The target is an HTH LytTR-type domain-containing protein from bacteria.

Target sequence: MKITVEHVSVTENEVILRCPELDQEMLHILSLLRSGLQRLCVWNDEREVTLLTPDEMVYCESVDERTFVYAASTVYQTALSLAEVEGRYGETGCCRISKSAVVNLHHIRSLKSMPAGRIEAVLETGEKLLVSRHYAPLLRERLGL

Starting antibody Fv, with heavy (HC) and light (LC) chains each numbered sequentially: VH: QVQLQESGPGLVKPSETLSLTCTVSGFSVSSANWHWVRQAPGKGLEWLGVINTDGEISYNTPFTSRLTISVDTSKNQFSLKLSSVTAADTAVYYCARIGMPSSAHWGQGTLVTVSS VL: EIVLTQSPDFQSVTPKEKVTITCRASQSLSLRLHWYQQKPDQSPKLLIKHVFQSASGIPSRFSGSGSGTDFTLTINSLEAEDAATYYCQQSNSTPPTFGQGTKLEIK

Here is the predicted structure of the unmutated complex.
């Protein structure tokens, strides 16, 4: 496979895939590019739309069938369900921690075992989230514990 | 809209059990975290405990030995029992949905007096 | 547990004045700091959520600010109906806790 990088005057960066046919190797490369470019459309209470990168998501919380997205300094809402966030962003670090919450593993600073098989996750923001008994094994597995 | 209504006896004798029920309407009791908060006359707000969407309960530390929170999904209700009450447990008791990203909802509160 | 300390405990104020109420946390908080208003014989009412965000239906004269351990509720032009007790509340950690309250009275 040949990889070429050109320094040219453009208004937007481009990635060009050239192949005689879209085989399994090319489909895999395409999926990696889409995954890396995948941003989450969110809005604030003033309905101002923003696109978040996966790393800008600290955690998500479902309330009244609405999905809220916590970033470092702002809380947004998204049109995705919590299940859709979990499914779409699982490979970028999102992990289910309860029926109503998904955390980005990259933002976890530490874990503390709690009674009844629960976990307290301390985030880099200083916030503390409770991981339910049902989801505690999943979190440990994802973190290699 | 979500509405919360506390119910239960307004007078409880010392050493007995205080029992309250919160009826939730306009929303499922299973779909949010539900809190009990109390306020002694002339005093501030004191958090008692919460039941979360996973059915897991957390109690405020001073109450862990006396407090029971439960949920009845068929009646869309959650309940509080506080055992071995004294005059210090006299307060207005609120059920609430607080700490939410969207909004907060409180019941009207019910005064429970502990007296012989 | 996180202790929230409000200042002042009590303030008598003239209508149309700007009022500030502070809340200091015993440790650094994230966005999980909220403000409530409570009038006599009523339930608490959410004013400001997540430090800065007005709750639905709250007059624009109410605003919140702060970060870390120091947070402020501001009433830019006090109205007579704003006489109440005000509480900050954190949901950064379990247990959630409240400040001791600030009572505002109208002169």
């Amino acid at each position: 496979m040949k990889i070429t990088v050109e320094h040219v005057s453009v208004t937007e960066n481009e990635v060009i895939l050239r192949c005689p046919e879209l085989d399994q190797e090319m489909l895999h490369i395409l999926s990696l590019l889409r995954s890396g470019l995948q941003r989450l459309c969110v809005w604030n209470d003033e309905r101002e739309v923003t696109l978040l990168t996966p790393d800008e998501m600290v955690y998500c919380e479902s309330v009244d069938e609405r999905t809220f997205v916590y970033a470092a300094s702002t809380v947004y809402q998204t049109a995705l369900s919590l299940a859709e966030v979990e499914g779409r962003y699982g490979e970028t670090g999102c992990c289910r921690i309860s029926k109503s919450a998904v955390v980005n593993l990259h933002h976890i600073r530490s874990l503390k075992s709690m009674p009844a098989g629960r976990i307290e996750a301390v985030l880099e923001t200083g916030e503390k989230l409770l991981v339910s008994r049902h989801y505690a094994p999943l979190l440990r597995e994802r973190l290699g514990l | 809209q979500v509405q919360l209504q506390e119910s239960g006896p307004g007078l409880v004798k010392p050493s007995e059990t205080l029992s309250l029920t919160c009826t939730v309407s306009g929303f499922s009791v299973s779909s949010a975290n539900w809190h009990w908060v109390r306020q002694a006359p002339g005093k501030g707000l004191e958090w008692l405990g919460v039941i979360n969407t996973d059915g897991e309960i957390s109690y405020n530390t001073p109450f862990t030995s006396r407090l029971t929170i439960s949920v009845d999904t068929s009646k869309n209700q959650f309940s509080l029992k506080l055992s071995s009450v004294t005059a210090a447990d006299t307060a207005v008791y609120y059920c609430a949905r607080i700490g939410m990203p969207s909004s907060a909802h409180w019941g009207q509160g019910t005064l429970v007096t502990v007296s012989s | 547990e996180i202790v929230l300390t409000q200042s002042p405990d009590f303030q008598s104020v003239t209508p149309k004045e700007k009022v500030t109420i502070t809340c200091r946390a015993s440790q650094s908080l994230s966005l999980r700091l909220h403000w409530y208003q409570q009038k006599p014989d009523q339930s608490p009412k959410l004013l400001i959520k997540h430090v800065f965000q007005s709750a639905s239906g709250i007059p624009s004269r109410f605003s919140g600010s702060g970060s870390g351990t120091d947070f402020t509720l501001t009433i830019n032009s006090l109205e007579a109906e704003d006489a109440a007790t005000y509480y900050c509340q954190q949901s950064n950690s379990t247990p959630p806790t409240f400040g001791q309250g600030t009572k505002l009275e109208i002169k």

All structures and outcomes below come from computation, and although plausible, none has been checked by experiment.

## Variant 1: LC position 54

The replacement LC Ser54→Lys alters a CDR-L2 residue that only grazes target Asp45. Predicted binding is essentially unchanged, and the starting design remains the parent, the best design so far. Despite its complementary charge, the lysine forms no salt bridge with Asp45, probably because the position is too peripheral. Elsewhere, HC Pro101 gains contact with target Tyr70.

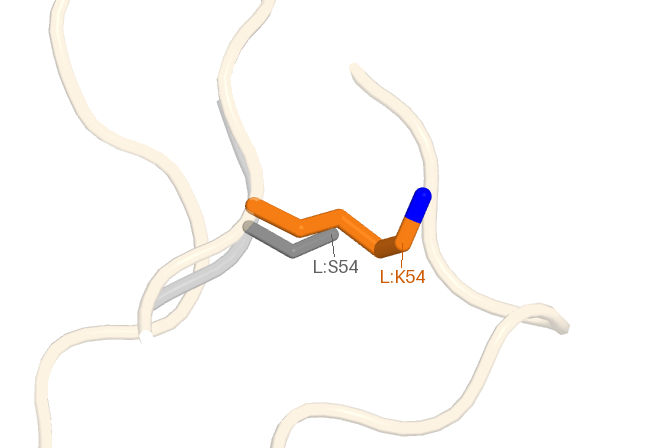
LC Ser54→Lys, with the old side chain gray and the new one orange; target residues, blue in other close-ups, are too distant to be drawn. Here and below, any dashes link polar atoms that lie close in one sampled model; the description keeps to bonds found in a majority of the models.

## Variant 2: HC position 53 and LC position 32

HC Thr53→Ile / LC Arg32→Asn changes both chains. The threonine, in CDR-H2, rests against target Ser100 and hydrogen-bonds to it. The arginine, in CDR-L1, forms salt bridges with target Glu61 and Glu127, hydrogen-bonds to Tyr59 and lies against Tyr70. The pair is strongly disfavored by the calculation. No reliable pose emerges, but a short, neutral asparagine would be expected to lose the salt bridges, and isoleucine has no hydroxyl to offer Ser100.

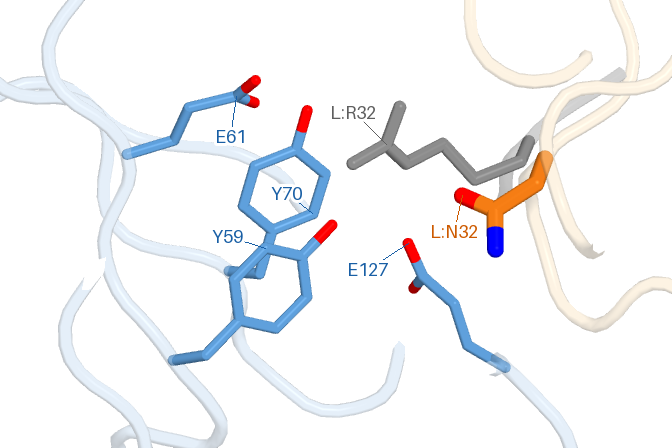
LC Arg32→Asn, superimposed on the parent's pose, with target Tyr59, Glu61, Tyr70 and Glu127.

## Variant 3: aromatic rings in three loops

In HC Ser102→Tyr / LC Arg32→Tyr / LC Asn92→His, the same arginine is replaced along with a CDR-H3 serine that touches target Phe68 and a CDR-L3 asparagine that hydrogen-bonds to the target backbone at Gly126 and Lys128. Predicted binding is greatly reduced. The antibody cannot be placed with confidence, and the lost charge, added bulk or disrupted hydrogen bonding could each be responsible.

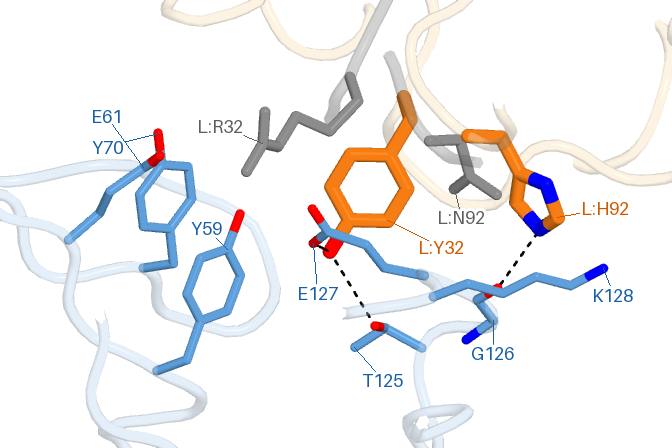
LC Arg32→Tyr / LC Asn92→His, with target Tyr59, Glu61, Tyr70 and Thr125 through Lys128.

## Variant 4: LC positions 32 and 94

LC Arg32→Lys / LC Thr94→Ile exchanges the basic residue facing target Glu61 and Glu127, together with a CDR-L3 threonine that brushes target Leu130. The combination is predicted to be helpful and becomes the parent.

The lysine keeps the contacts with target Tyr59, Tyr70 and Glu127 but not the salt bridge to Glu61. Hydrogen bonds from LC Ser30 to target Glu127 and from LC His50 to target Tyr70 also disappear. Isoleucine may suit the nonpolar Leu130 better, but their contact is still marginal here, so the contacts do not readily explain the gain.

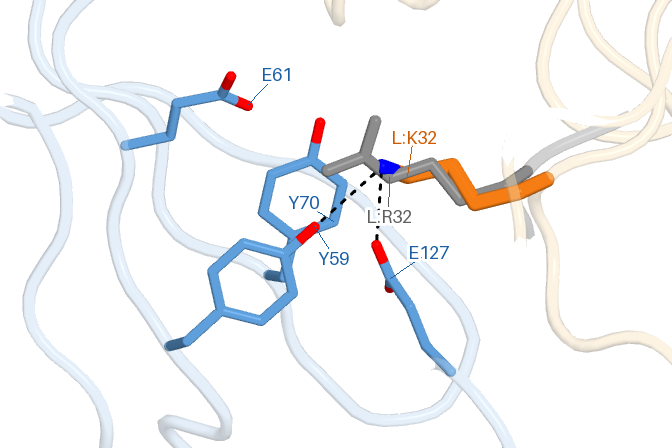
LC Arg32→Lys among target Tyr59, Glu61, Tyr70 and Glu127.

## Variant 5: three charged residues

HC Asp54→Leu / HC Arg97→Gln / LC Lys32→Tyr neutralizes three side chains. The CDR-H2 aspartate lies against target Ser98, Lys99 and Ser132, hydrogen-bonding to Ser132 and the Lys99 backbone. The CDR-H3 arginine pairs with target Asp64, and the lysine with target Glu127. This variant is predicted to be very harmful and yields no trustworthy pose. The loss of several polar anchors is a likely cause, although their effects cannot be separated.

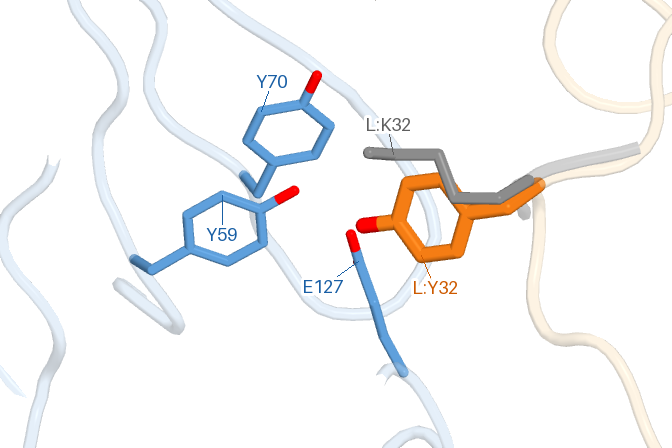
LC Lys32→Tyr, overlaid on the parent's pose, with target Tyr59, Tyr70 and Glu127.

## Variant 6: LC position 92

LC Asn92→Val removes the amide that hydrogen-bonds to the backbone of target Gly126, at a position whose own backbone pairs with target Lys128. This replacement alone sharply reduces predicted binding. Valine rests against target Glu127 but makes neither bond, and HC Ser58 loses a hydrogen bond to target Arg118. Exposed target backbone appears to need a polar partner here, and the branched valine may also distort the main-chain pairing.

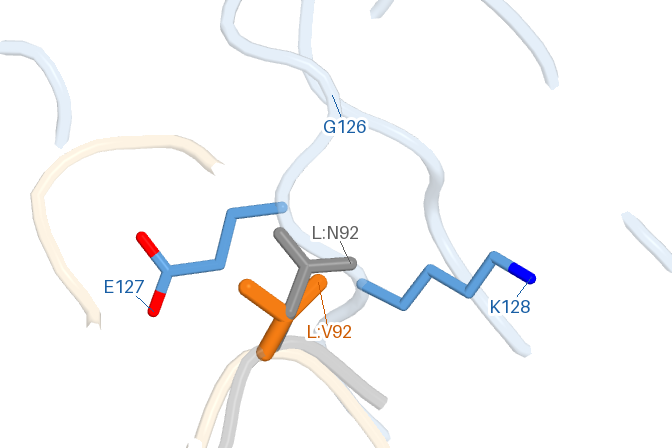
LC Asn92→Val beside target Gly126, Glu127 and Lys128.

## Variant 7: HC positions 27 and 97

Both residues replaced in HC Phe27→Glu / HC Arg97→Leu engage target Asp64, the CDR-H1 phenylalanine by packing and the arginine through a salt bridge. The calculation disfavors the variant. Leucine makes no consistent target contact, while glutamate brings a negative charge close to Asp64. Exchanging attraction for repulsion plausibly accounts for the decline.

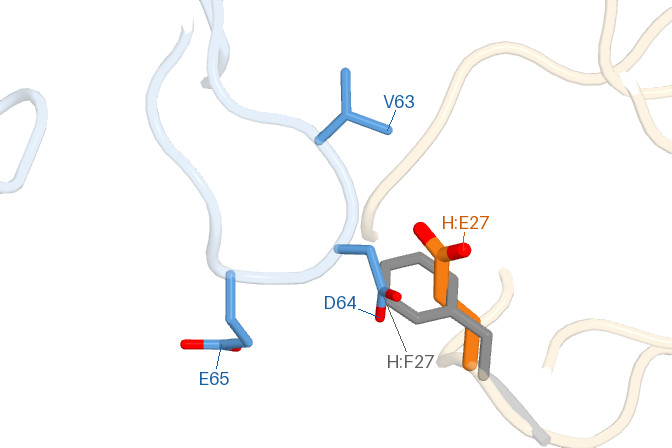
HC Phe27→Glu near target Val63, Asp64 and Glu65.

## Variant 8: LC position 31

LC Leu31→Ile moves the branch point of a CDR-L1 side chain that sits against target Ser73 and Thr74. Predicted binding is improved, and the replacement is carried forward. Isoleucine touches the same residues, so the contacts reveal no cause; its shape may simply fit this target loop better.

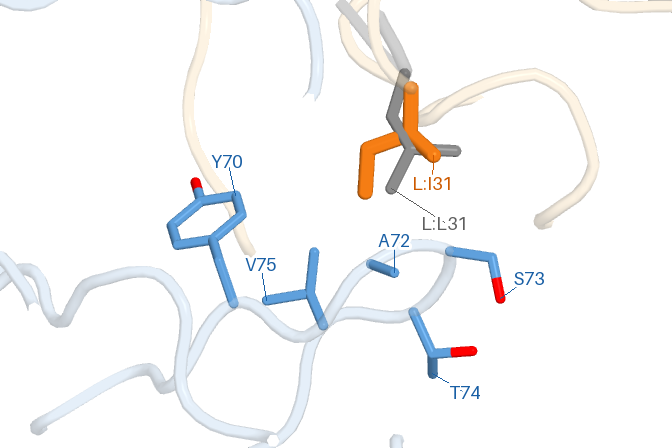
LC Leu31→Ile with target Tyr70 and Ala72 through Val75.

## Variant 9: HC positions 31 and 58, LC position 96

The next variant is HC Ser31→Lys / HC Ser58→Thr / LC Pro96→Tyr. In the parent, HC Ser31 in CDR-H1 hydrogen-bonds to target Asp64, HC Ser58 in CDR-H2 skims target Arg118 and Leu130, and the CDR-L3 proline has no persistent target contact. Together the replacements are predicted to be harmless but bring no advantage, so the parent is retained.

Threonine hydrogen-bonds to target Arg118, whereas lysine gives up the Asp64 bond and only brushes that region. Tyrosine finds no stable partner, and LC Ser30 loses contact with target Glu127. Small gains and losses may cancel.

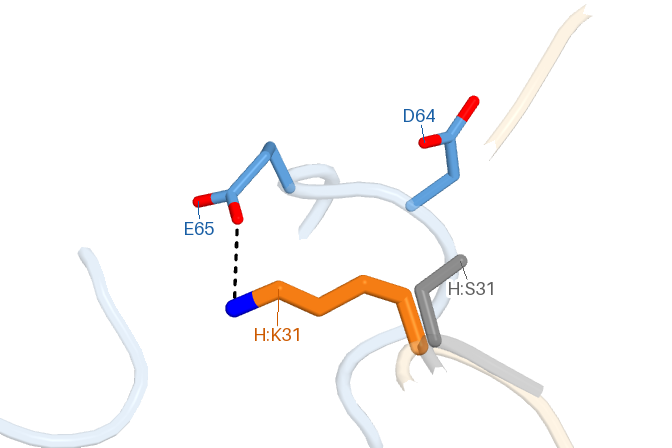
HC Ser31→Lys next to target Asp64 and Glu65.

## Variant 10: hydrophobic side chains in three loops

HC Asp54→Leu / HC Pro101→Trp / LC Lys32→Ile replaces the aspartate bonded to target Lys99 and Ser132, a CDR-H3 proline lying on target Val63 and Phe68, and the lysine paired with target Glu127. The calculation weighs heavily against this set and finds no dependable binding orientation. The polar sites probably cannot be satisfied by nonpolar side chains, and tryptophan may be too large for the proline's place.

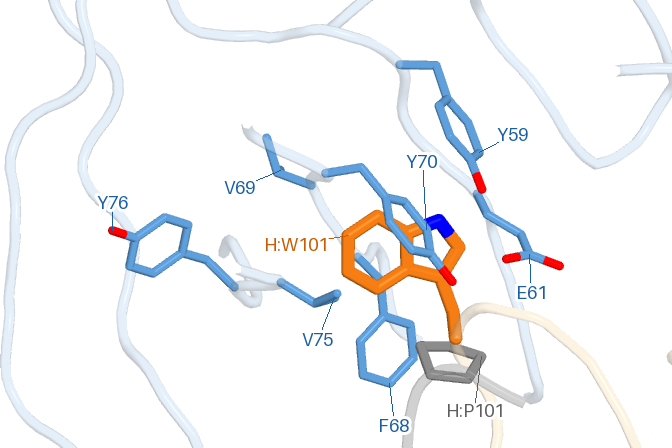
HC Pro101→Trp, placed on the parent's pose, with target residues including Tyr59, Glu61, Phe68 and Tyr70.

## Variant 11: LC positions 32 and 94 revisited

LC Lys32→Arg / LC Ile94→Thr restores two starting residues while keeping LC Ile31. The lysine contacts target Tyr59, Tyr70 and Glu127, and the isoleucine just reaches target Leu130. Predicted binding is reduced. Arginine regains the salt bridge to target Glu61, and threonine stays at the edge of Leu130. The result agrees with variant 4 and suggests that an extra salt bridge need not make a better design, although neither comparison shows which position is responsible.

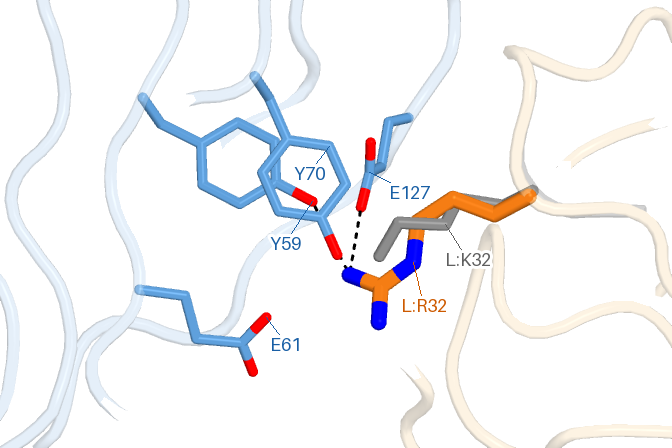
LC Lys32→Arg with target Tyr59, Glu61, Tyr70 and Glu127.

## Variant 12: HC position 102 and LC position 92

HC Ser102→Gln / LC Asn92→Asp alters the serine on target Phe68 and the asparagine bonded to target Gly126 and Lys128. The pair is predicted to be markedly harmful.

Aspartate preserves the main-chain bond to Lys128, but loses the Gly126 bond and sits near the like charge of target Glu127. Glutamine keeps the Phe68 contact and hydrogen-bonds to target Tyr70. Nearby, HC Pro101 leaves target Val63 and Phe68, while HC Met100 meets target Glu61 and Phe68. Given variant 6, the missing amide is a reasonable suspect, though the CDR-H3 rearrangement may contribute.

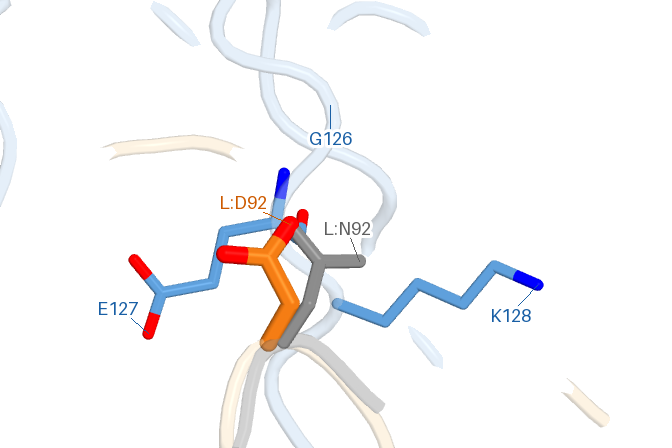
LC Asn92→Asp facing target Gly126, Glu127 and Lys128.

## Variant 13: HC position 102

HC Ser102→Leu changes only the serine that touches target Phe68. Predicted binding stays about the same, and the replacement is not adopted. Leucine spreads across target Val63, Asp64, Arg66 and Phe68, while LC Ser93 loses contact with target Lys128. There seems to be room here, but covering a partly charged surface with a nonpolar group may yield little.

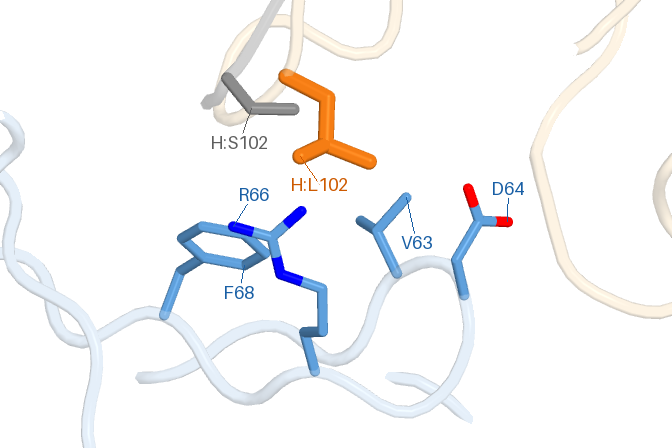
HC Ser102→Leu with target Val63, Asp64, Arg66 and Phe68.

## Variant 14: HC positions 32, 33 and 100

HC Ala32→Asn / HC Asn33→His / HC Met100→Gly replaces two CDR-H1 residues that lack lasting target contacts and a CDR-H3 methionine resting on target Val63. The variant is favored by the calculation and becomes the parent.

The new asparagine packs against target Asp64 and hydrogen-bonds to it, and the histidine bonds to target Ser100. Glycine scarcely reaches target Tyr70, and HC Arg97 switches its salt bridge from target Asp64 to Glu61. The added hydrogen bonds may supply the gain, or removing the methionine may let CDR-H3 settle better; no replacement can be credited alone.

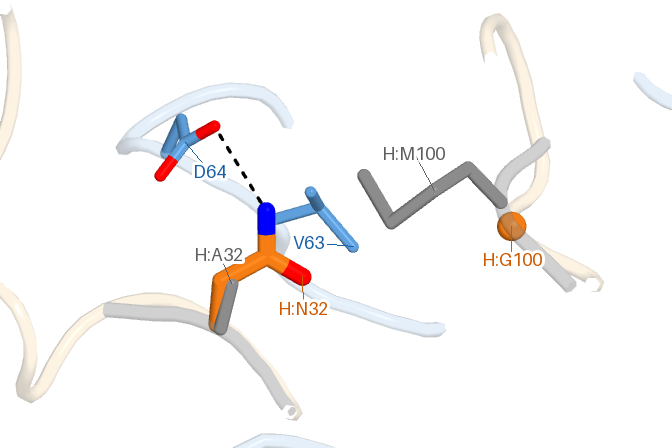
HC Ala32→Asn / HC Met100→Gly with target Val63 and Asp64.

## Variant 15: HC position 54

HC Asp54→Thr removes the carboxylate nestled among target Ser98, Lys99 and Ser132. A large reduction in predicted binding follows. Threonine only grazes target Lys99 and Ser100, and the hydrogen bonds to Ser132 and the Lys99 backbone vanish. The neighboring HC Thr53 and HC Glu56 also lose packing, and HC Ser31 loses a hydrogen bond. New links from HC His33 to target Glu61 and HC Arg97 to target Asp64 do not compensate, suggesting that the aspartate helps seat the whole CDR-H2 loop.

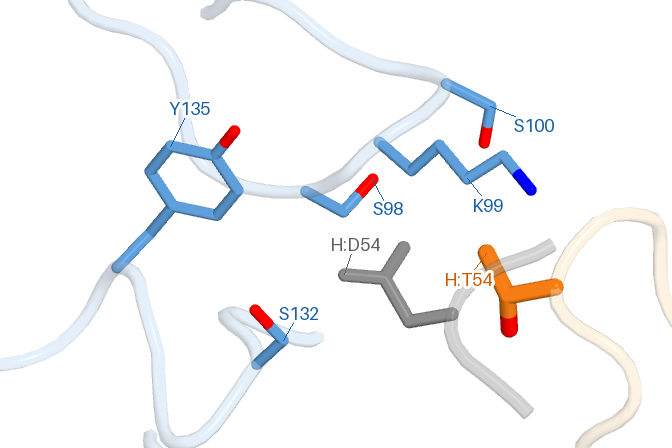
HC Asp54→Thr with target Ser98, Lys99, Ser100, Ser132 and Tyr135.

## Variant 16: HC position 101 and LC position 93

HC Pro101→Glu / LC Ser93→Arg introduces two charges. In this parent the proline lies against target Glu61, Val63, Phe68 and Tyr70, and the CDR-L3 serine touches target Lys128. The calculation strongly disfavors the pair.

Glutamate retains only a glancing contact with Tyr70, and arginine crowds the positive Lys128. HC Ser31 loses its hydrogen bonds to target Asp64, and HC Arg97 returns from target Glu61 to Asp64. Lost packing and charge repulsion are both plausible causes.

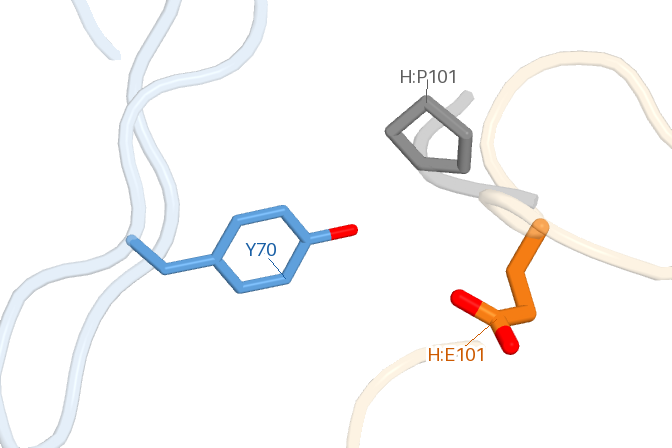
HC Pro101→Glu near target Tyr70, with the parent superimposed on the variant's pose.

## The resulting design

The best design is variant 14, whose predicted binding is greatly improved over the start and whose interface is modelled with confidence. It carries HC Ala32→Asn / HC Asn33→His / HC Met100→Gly / LC Leu31→Ile / LC Arg32→Lys / LC Thr94→Ile.

Final sequence: VH: QVQLQESGPGLVKPSETLSLTCTVSGFSVSSNHWHWVRQAPGKGLEWLGVINTDGEISYNTPFTSRLTISVDTSKNQFSLKLSSVTAADTAVYYCARIGGPSSAHWGQGTLVTVSS VL: EIVLTQSPDFQSVTPKEKVTITCRASQSLSIKLHWYQQKPDQSPKLLIKHVFQSASGIPSRFSGSGSGTDFTLTINSLEAEDAATYYCQQSNSIPPTFGQGTKLEIK

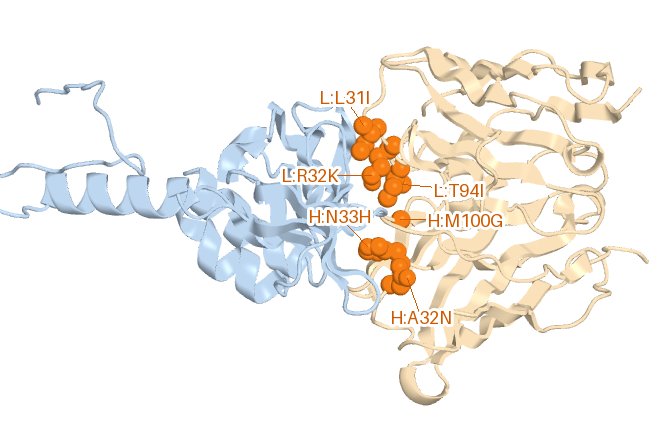
The final complex, with the target pale blue, the binder pale orange and side chains that differ from the start as orange spheres.

The predictions most clearly favor short polar side chains that hydrogen-bond to the target backbone: HC Asp54 at target Lys99, and LC Asn92 at target Gly126. They also favor a positive charge at LC position 32, facing target Glu127, although it is only ever removed alongside other changes. Lysine there, combined with LC Ile94, is preferred, as is LC Ile31 against target Ser73 and Thr74. In the heavy chain, the favored arrangement combines polar HC Asn32 and HC His33, facing target Asp64 and Ser100, with HC Gly100. It retains basic HC Arg97 near target Glu61 and Asp64, and compact HC Pro101 on target Val63, Phe68 and Tyr70.

The calculation tolerates the replacements LC Ser54→Lys and HC Ser102→Leu without rewarding them. It disfavors designs that exchange the polar anchors for hydrophobic or aromatic residues, put bulk or charge at HC position 101, or place like charges beside target Asp64, Glu127 or Lys128.